Engineering an antibody Fv against a methyltransferase DNA-binding domain

The surface covered by the antibody was a patch of helices and loops where positively charged arginines lay among exposed aromatic side chains. It belonged to a 6-O-methylguanine DNA methyltransferase DNA-binding domain protein from the Terrabacteria group. All structures and binding effects described here were predicted by computation, and none was measured.

Target sequence: MDALMTFDESVYAAVRLIPRGRVATYGQIALLCGNPRASRAVGWALRRNPSPGAEIPCHRVVNREGRLAPAFAFGGPGAQRDLLEAEGVPFFADGRVDLKRCAWYGPKEGGSV

Starting Fv: VH: EVQLVESGGGLVQPGGSLRLSCAASGFTSTPDDIHWVRQAPGKGLEWVASIFEGGLFISYADSVKGRFTISADTSKNTAYLQMNSLRAEDTAVYYCARETVSHEFYWGQGTLVTVSS VL: DIQMTQSPSSLSASVGDRVTITCRASQSVYDYLAWYQQKPGKAPKLLIYSADNLESGVPSRFSGSRSGTDFTLTISSLQPEDFATYYCQQYFDDTLTFGQGTKVEIK

Computed backbone of the complex, before any changes:
Amino acid sequence: MDALMTFDESVYAAVRLIPRGRVATYGQIALLCGNPRASRAVGWALRRNPSPGAEIPCHRVVNREGRLAPAFAFGGPGAQRDLLEAEGVPFFADGRVDLKRCAWYGPKEGGSV
Amino acid sequence: EVQLVESGGGLVQPGGSLRLSCAASGFTSTPDDIHWVRQAPGKGLEWVASIFEGGLFISYADSVKGRFTISADTSKNTAYLQMNSLRAEDTAVYYCARETVSHEFYWGQGTLVTVSS
Amino acid sequence: DIQMTQSPSSLSASVGDRVTITCRASQSVYDYLAWYQQKPGKAPKLLIYSADNLESGVPSRFSGSRSGTDFTLTISSLQPEDFATYYCQQYFDDTLTFGQGTKVEIK
Repeated sequence: MDALMTFDESVYAAVRLIPRGRVATYGQIALLCGNPRASRAVGWALRRNPSPGAEIPCHRVVNREGRLAPAFAFGGPGAQRDLLEAEGVPFFADGRVDLKRCAWYGPKEGGSV
Repeated sequence: EVQLVESGGGLVQPGGSLRLSCAASGFTSTPDDIHWVRQAPGKGLEWVASIFEGGLFISYADSVKGRFTISADTSKNTAYLQMNSLRAEDTAVYYCARETVSHEFYWGQGTLVTVSS
Repeated sequence: DIQMTQSPSSLSASVGDRVTITCRASQSVYDYLAWYQQKPGKAPKLLIYSADNLESGVPSRFSGSRSGTDFTLTISSLQPEDFATYYCQQYFDDTLTFGQGTKVEIK
């Protein structure tokens, strides 16, 4: 029985660790979950999240270019951006997150193992 | 009624280009993945490229990377596959498939691309 | 890259037979495994998603199971309309690999 070892559950555990004011890429979450090439599966796991926005900070996950999820994913146009700006996350003018200033790479940034 | 219709296939010489279209109708307005899958005559299915709506994720099979570009126009509910530098081994029926959040897969009927001299 | 090794490549069976097709992933794909049926000249049809979930409208004689990286499609009592080619597909990582296919033929 593999219910205790689902990929979705490992994604949620990893995303809970992202500090307020920081973001992670889908690929970084996939790496933390044991498969760095599973970015799409991370995206699906976050769309299936049974408790969006309240217990799992899915809004802190962006793509490798710093782009946000489609507008309706977090309760309407601009919702993800509003959440991140309230946390002090810096943006470029084109709407991408400035990853160089706020990217999070895991519980031990650059060395967790 | 849910439908996907591919178009843009045809006969082309090696090194040429084609643009395939995948027009969708009857789908609800949800974020979906769009995939291109091809099948060479008498062969199995081969994944080609994928795009999450709005371009959030884009991935390509190694065999087409650098030559093919997947894109989508959400206002037209249409996905595209731009195929450049075509080779004989790209000859196949190209299917468009739409994956919903419930993992329902809807397939078009395919469009034939033939690459020969 | 995740390879999906499907077996057998073909089989012959009679109406009413129990048919089993297997698919092995070269690494863990969790439950991100689908089974498709394809008849000549037609697009693939989804049968099973998430390893063991039956797609809506698919007959209950079809079932899927997983043991580690080994996946099984079972047809409990083969019907005339089930003669087709079957494919597994992993959709866990970004490469979305298909198995080579299994042709189920009438004996």

Numbering runs sequentially along each chain rather than by an antibody scheme. Binder residues are marked heavy-chain or light-chain, and all others are the target's. Each design was made from the best one so far, called the template.

The first design combined heavy-chain E99I + light-chain D94V. The glutamate had formed a salt bridge with R40 and rested against W44, while the aspartate had hydrogen-bonded to the backbone of R37 and R40. After these mutations, the predicted affinity was far lower, and the starting Fv remained the template. The complex could not be modelled reliably, so the new contacts were unknown. Removing acids from beside arginines was a plausible cause, though neither mutation was tested alone.

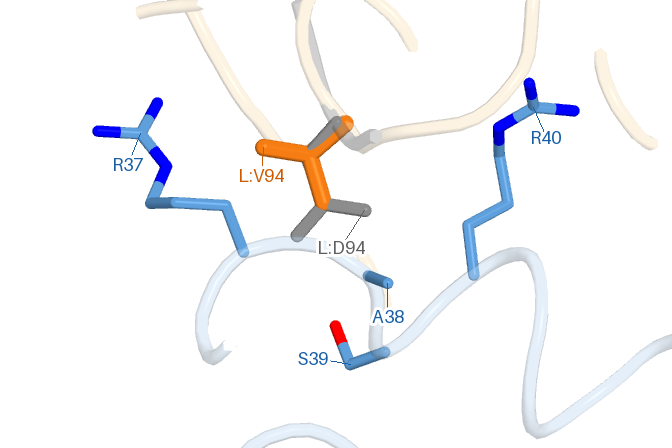
Light-chain D94V beside target R37, A38, S39 and R40, with the old side chain in gray, the new one in orange and target residues in blue. Here and below, any dashes link polar atoms that lie close in one sampled model; the discussion ignores those that don't recur across predictions.

Heavy-chain F57L replaced a CDR-H2 ring that lay against Y26, S39 and G43. Introduced into the template, it produced a gain in predicted binding and was carried forward. Leucine kept Y26 and S39, and its neighbors found new contacts: heavy-chain F52 with R40, heavy-chain E53 with G43 and heavy-chain L56 with L68. Although some contacts elsewhere lapsed, the smaller side chain may have let the loop settle more closely.

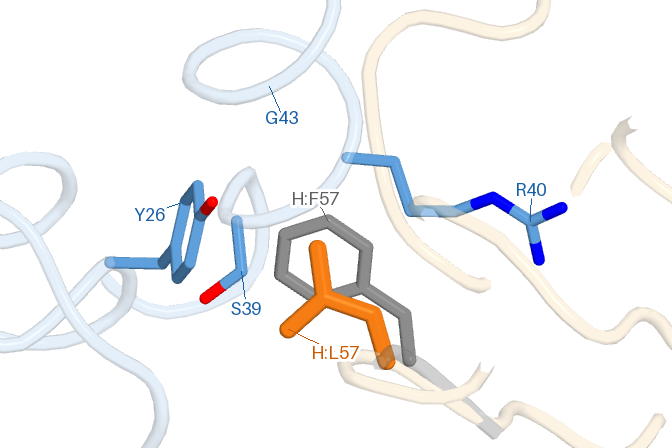
Heavy-chain F57L with target Y26, S39, R40 and G43.

In heavy-chain S59V + light-chain F92I, the serine had made no lasting contact, whereas the phenylalanine had nestled among F7, N35, A38 and A41. In the model, the pair rendered the binder about as sticky as the template, and it was not adopted. Valine also stayed clear of the target, while isoleucine held only F7 and A38. A sizeable hydrophobic residue seemed able to stand in for the ring, although compensation by the other mutation could not be excluded.

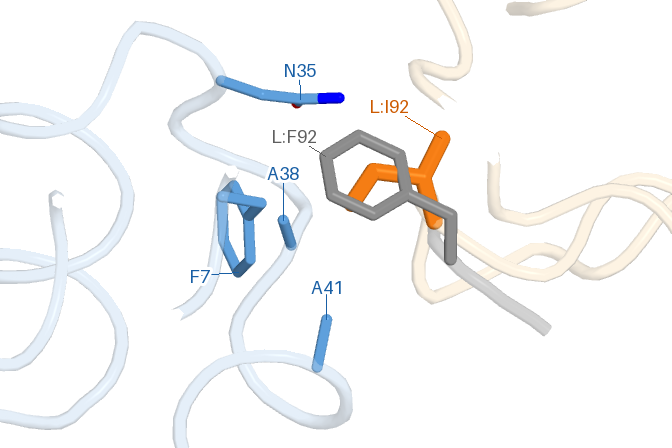
Light-chain F92I with target F7, N35, A38 and A41.

Light-chain F92T put a small polar residue in place of the same ring, amid F7, N35, A38 and A41. Per the model, this greatly lowered affinity, and the template was unchanged. Threonine made no persistent contact with the target. It branches at the same carbon as isoleucine, so the contrast suggested that this site needed nonpolar bulk.

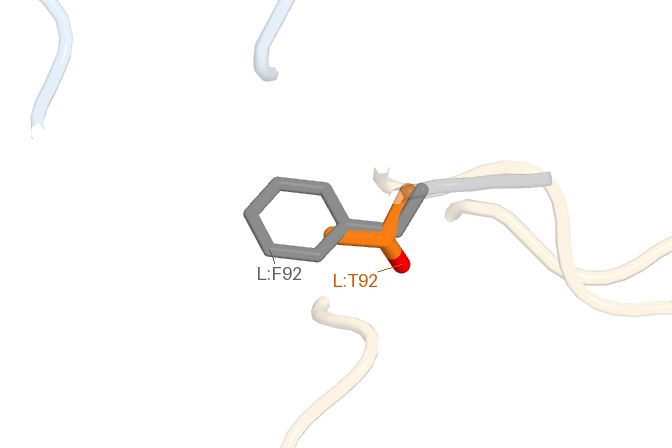
Light-chain F92T, with the old binder overlaid on the new pose and no target residue near enough to draw.

Light-chain Y30L changed a CDR-L1 tyrosine that leaned on T6 and F7. The binder bearing it was predicted to stick worse than the template and was set aside. Leucine reached only F7, and nearby light-chain Y32 lost both its contact with F7 and its hydrogen bond to D8. The longer, flatter tyrosine probably helped seat the loop along this edge of the site.

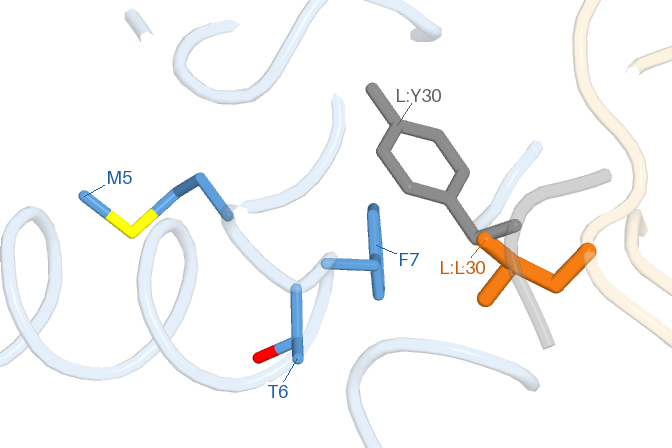
Light-chain Y30L with target M5, T6 and F7.

Heavy-chain L56F enlarged a leucine that touched Y26, N63, R67, L68 and A69 and made a backbone hydrogen bond to N63. Introducing it lowered computed binding, so leucine stayed. Phenylalanine preserved most of these interactions but lost R67, while heavy-chain F52 parted from R40 and heavy-chain E53 from G43. The rigid ring may have fitted the target loop less well and displaced its own neighbors.

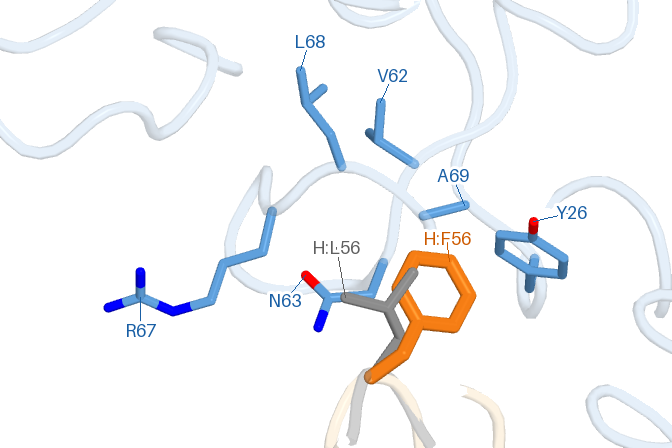
Heavy-chain L56F with target Y26, N63, R67, L68 and A69.

Heavy-chain L57W placed the largest side chain where leucine met Y26 and S39. After this mutation, the modelled affinity was lower, and the template stood. Tryptophan kept those partners and added R40, but light-chain D94 lost its packing and salt bridge with R37. As with the original phenylalanine, aromatic bulk here appeared to compromise the fit elsewhere.

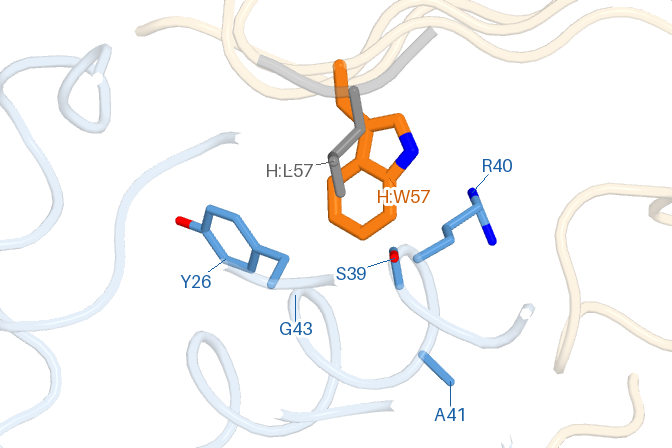
Heavy-chain L57W with target Y26, S39, R40, A41 and G43.

Heavy-chain F52G removed a side chain that rested on R40. In the template, it produced a gain in predicted binding, and this design became the new template. Glycine had no stable contact of its own, but heavy-chain D33 now packed against and hydrogen-bonded to W44, and the backbone of heavy-chain P31 bonded to R47. Deleting the ring probably gave CDR-H1 room to engage the helix carrying these target residues.

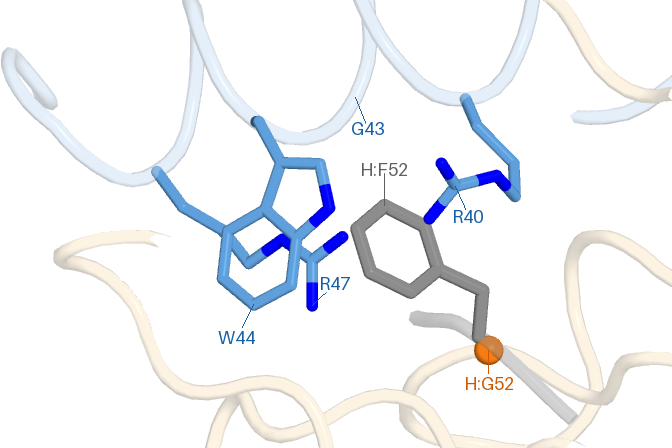
Heavy-chain F52G with target R40, G43, W44 and R47.

Heavy-chain L56Y altered the leucine lying against Y26, N63, R67, L68 and A69. In the prediction, it rendered the binder far less sticky and was dropped. Tyrosine retained Y26 and hydrogen-bonded to R47, but gave up the target loop, including the backbone bond to N63. Heavy-chain E53 also lost its salt bridge with R47. The new polar contact was apparently poor compensation for the leucine's close fit.

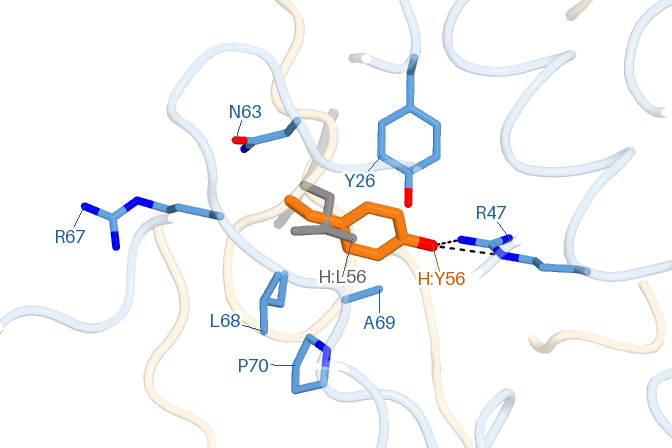
Heavy-chain L56Y with target Y26, R47, N63 and R67 through P70.

Heavy-chain D33L + heavy-chain E99Y replaced two acids that each formed a salt bridge with R40 and touched W44. The aspartate also paired with R47 and hydrogen-bonded to W44. According to the model, the mutations sharply lowered affinity, and both acids were retained. Leucine still touched R40 and W44 but offered no polar bonds, tyrosine found no steady partner, and heavy-chain H103 lost W44 and R48. The mutations' separate effects were unknown, but covering arginines without balancing their charge was probably costly.

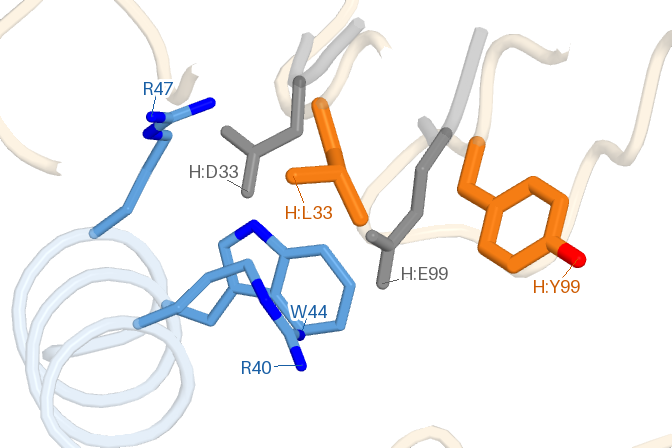
Heavy-chain D33L + heavy-chain E99Y with target R40, W44 and R47.

Heavy-chain L57W was then tried in the template containing heavy-chain G52, where the leucine still contacted Y26 and S39. The binder bearing it was expected to stick worse than the template and was not kept. Tryptophan spread across Y26, R40, G43 and R47 but left S39, and heavy-chain L56 lost L68. Its wider reach again seemed to come at the expense of other residues.

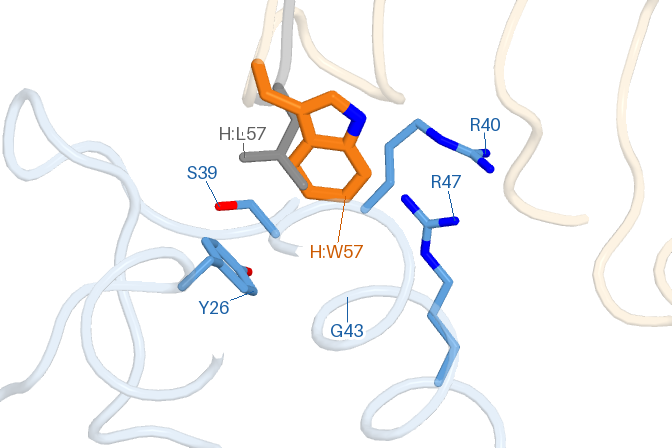
Heavy-chain L57W with target Y26, S39, R40, G43 and R47.

Light-chain Y32E substituted an acid for a tyrosine hydrogen-bonded to R48. Introducing it left predicted binding about the same, and the template did not change. The glutamate only grazed R48, while light-chain D93 gained a contact with A38. The shorter side chain was perhaps too distant for a salt bridge, which requires suitable geometry as well as opposite charges.

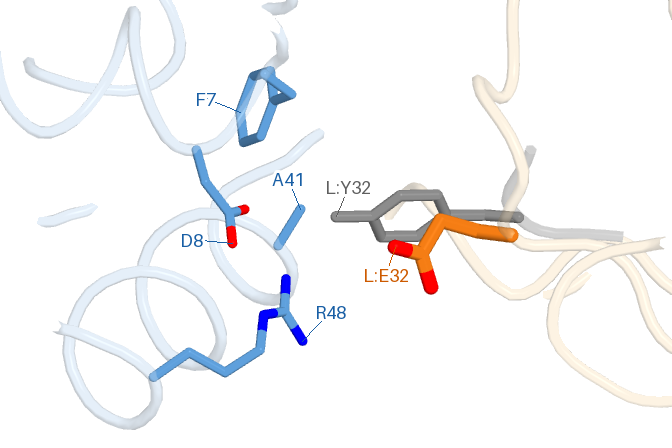
Light-chain Y32E with target F7, D8, A41 and R48.

Heavy-chain L56V + heavy-chain H103F shortened the leucine spanning Y26, N63 and R67 through A69, and replaced a histidine that lay on W44 and hydrogen-bonded to R48. After these mutations, the computed affinity was lower, and neither was carried forward. Valine no longer reached R67 or L68. Phenylalanine touched W44 and R48 without the hydrogen bond, and heavy-chain D33 lost its hold on W44. Either mutation, or both, could have been responsible.

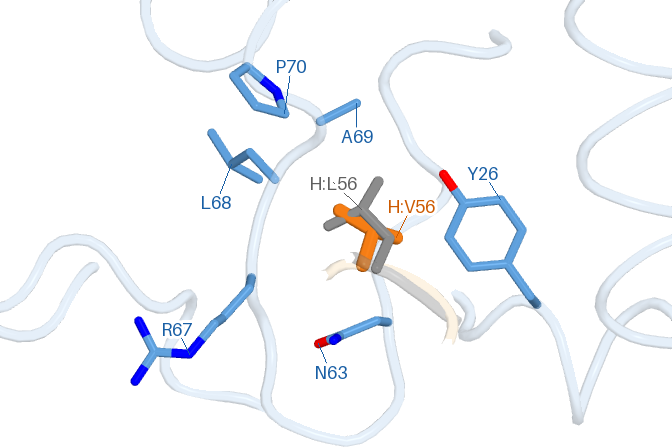
Heavy-chain L56V with target Y26, N63 and R67 through P70.

In heavy-chain P31R + light-chain T95W, the proline had touched R47 and bonded to it through the backbone, while the threonine had merely brushed R37. Introduced together, the mutations produced a gain in modelled binding and gave a new template. Arginine kept the R47 interactions and reached F72, tryptophan lay against R37, and light-chain D93 gained a salt bridge with R37. Both larger residues made arginine-aromatic contacts, which are often favorable, but the credit could not be assigned to either alone.

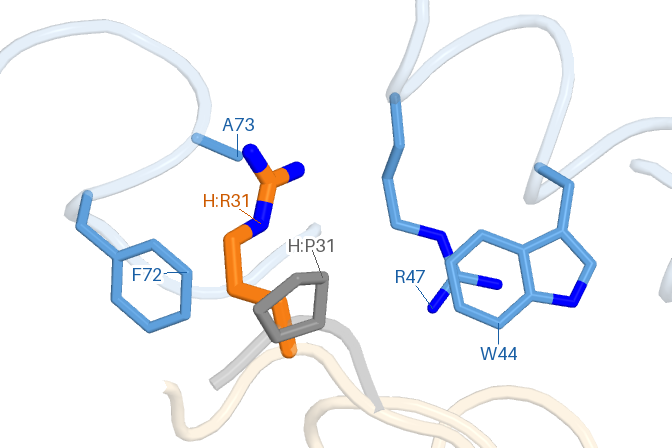
Heavy-chain P31R with target W44, R47, F72 and A73.

Heavy-chain L56Y was repeated on this template, in which the leucine contacted N63, R67, L68 and A69. Per the model, it lowered affinity, so leucine was retained. This time tyrosine preserved the backbone bond to N63, but its packing shifted to A69 and P70. Every replacement at this position had lost R67, suggesting that leucine's length and shape matched the target loop particularly well.

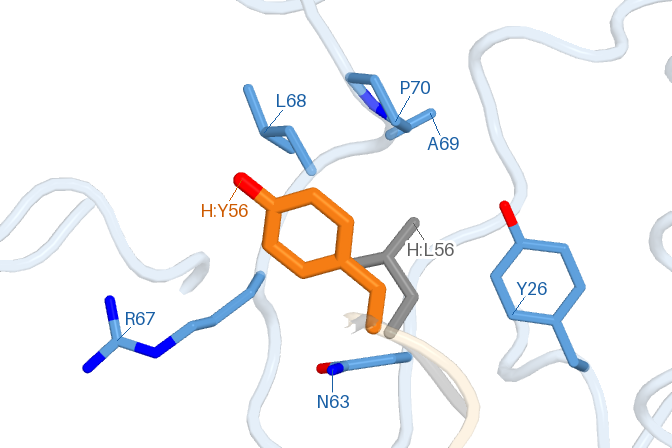
Heavy-chain L56Y with target Y26, N63, R67, L68, A69 and P70.

Heavy-chain E53Q neutralized a glutamate that touched P70 and R47 and formed a salt bridge with the latter. The binder bearing it was predicted to stick about as well as the template, which stayed in place. Glutamine packed against and hydrogen-bonded to both Y26 and R47, and the backbone of heavy-chain V101 bonded to R48. These interactions plausibly offset the lost salt bridge.

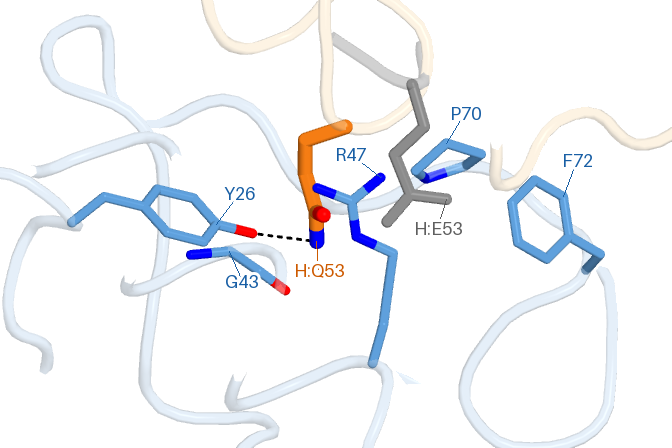
Heavy-chain E53Q with target Y26, G43, R47, P70 and F72.

The best design overall carried heavy-chain P31R + heavy-chain F52G + heavy-chain F57L + light-chain T95W. It was predicted to bind far better than the starting Fv, and its interface was modelled with confidence.

Final Fv: VH: EVQLVESGGGLVQPGGSLRLSCAASGFTSTRDDIHWVRQAPGKGLEWVASIGEGGLLISYADSVKGRFTISADTSKNTAYLQMNSLRAEDTAVYYCARETVSHEFYWGQGTLVTVSS VL: DIQMTQSPSSLSASVGDRVTITCRASQSVYDYLAWYQQKPGKAPKLLIYSADNLESGVPSRFSGSRSGTDFTLTISSLQPEDFATYYCQQYFDDWLTFGQGTKVEIK

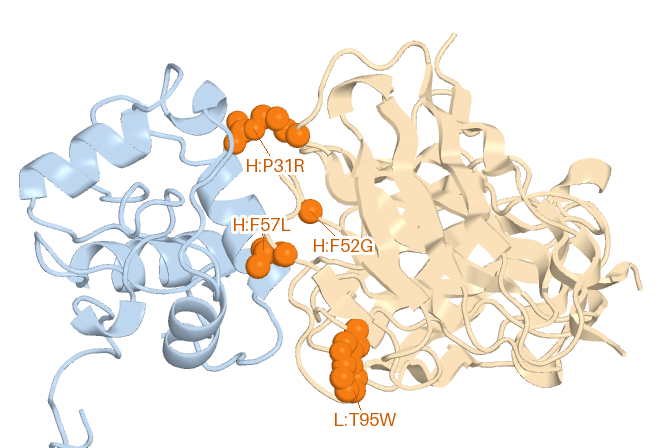
The whole final complex, with the target in pale blue, the binder in pale orange and side chains that differ from the start as orange spheres.

Taken together, the predictions favored a binder that met R40, W44 and R47 with acids at heavy-chain 33 and 99, although the evidence came only from paired mutations. Around this charged center they favored well-fitted packing: leucine at heavy-chain 56 against N63 and R67 through A69, tyrosine at light-chain 30 beside T6 and F7, and phenylalanine or perhaps isoleucine at light-chain 92 against F7 and A38. Smaller residues were preferred at heavy-chain 52 and 57, namely glycine and leucine, whereas arginine at heavy-chain 31 and tryptophan at light-chain 95 helped as a pair, reaching F72 and R37. Heavy-chain 53 tolerated glutamine, and light-chain 32 tolerated glutamate. The predictions argued against aromatic rings at heavy-chain 56 and 57, a small polar residue at light-chain 92, and hydrophobic replacements for the acids facing R40.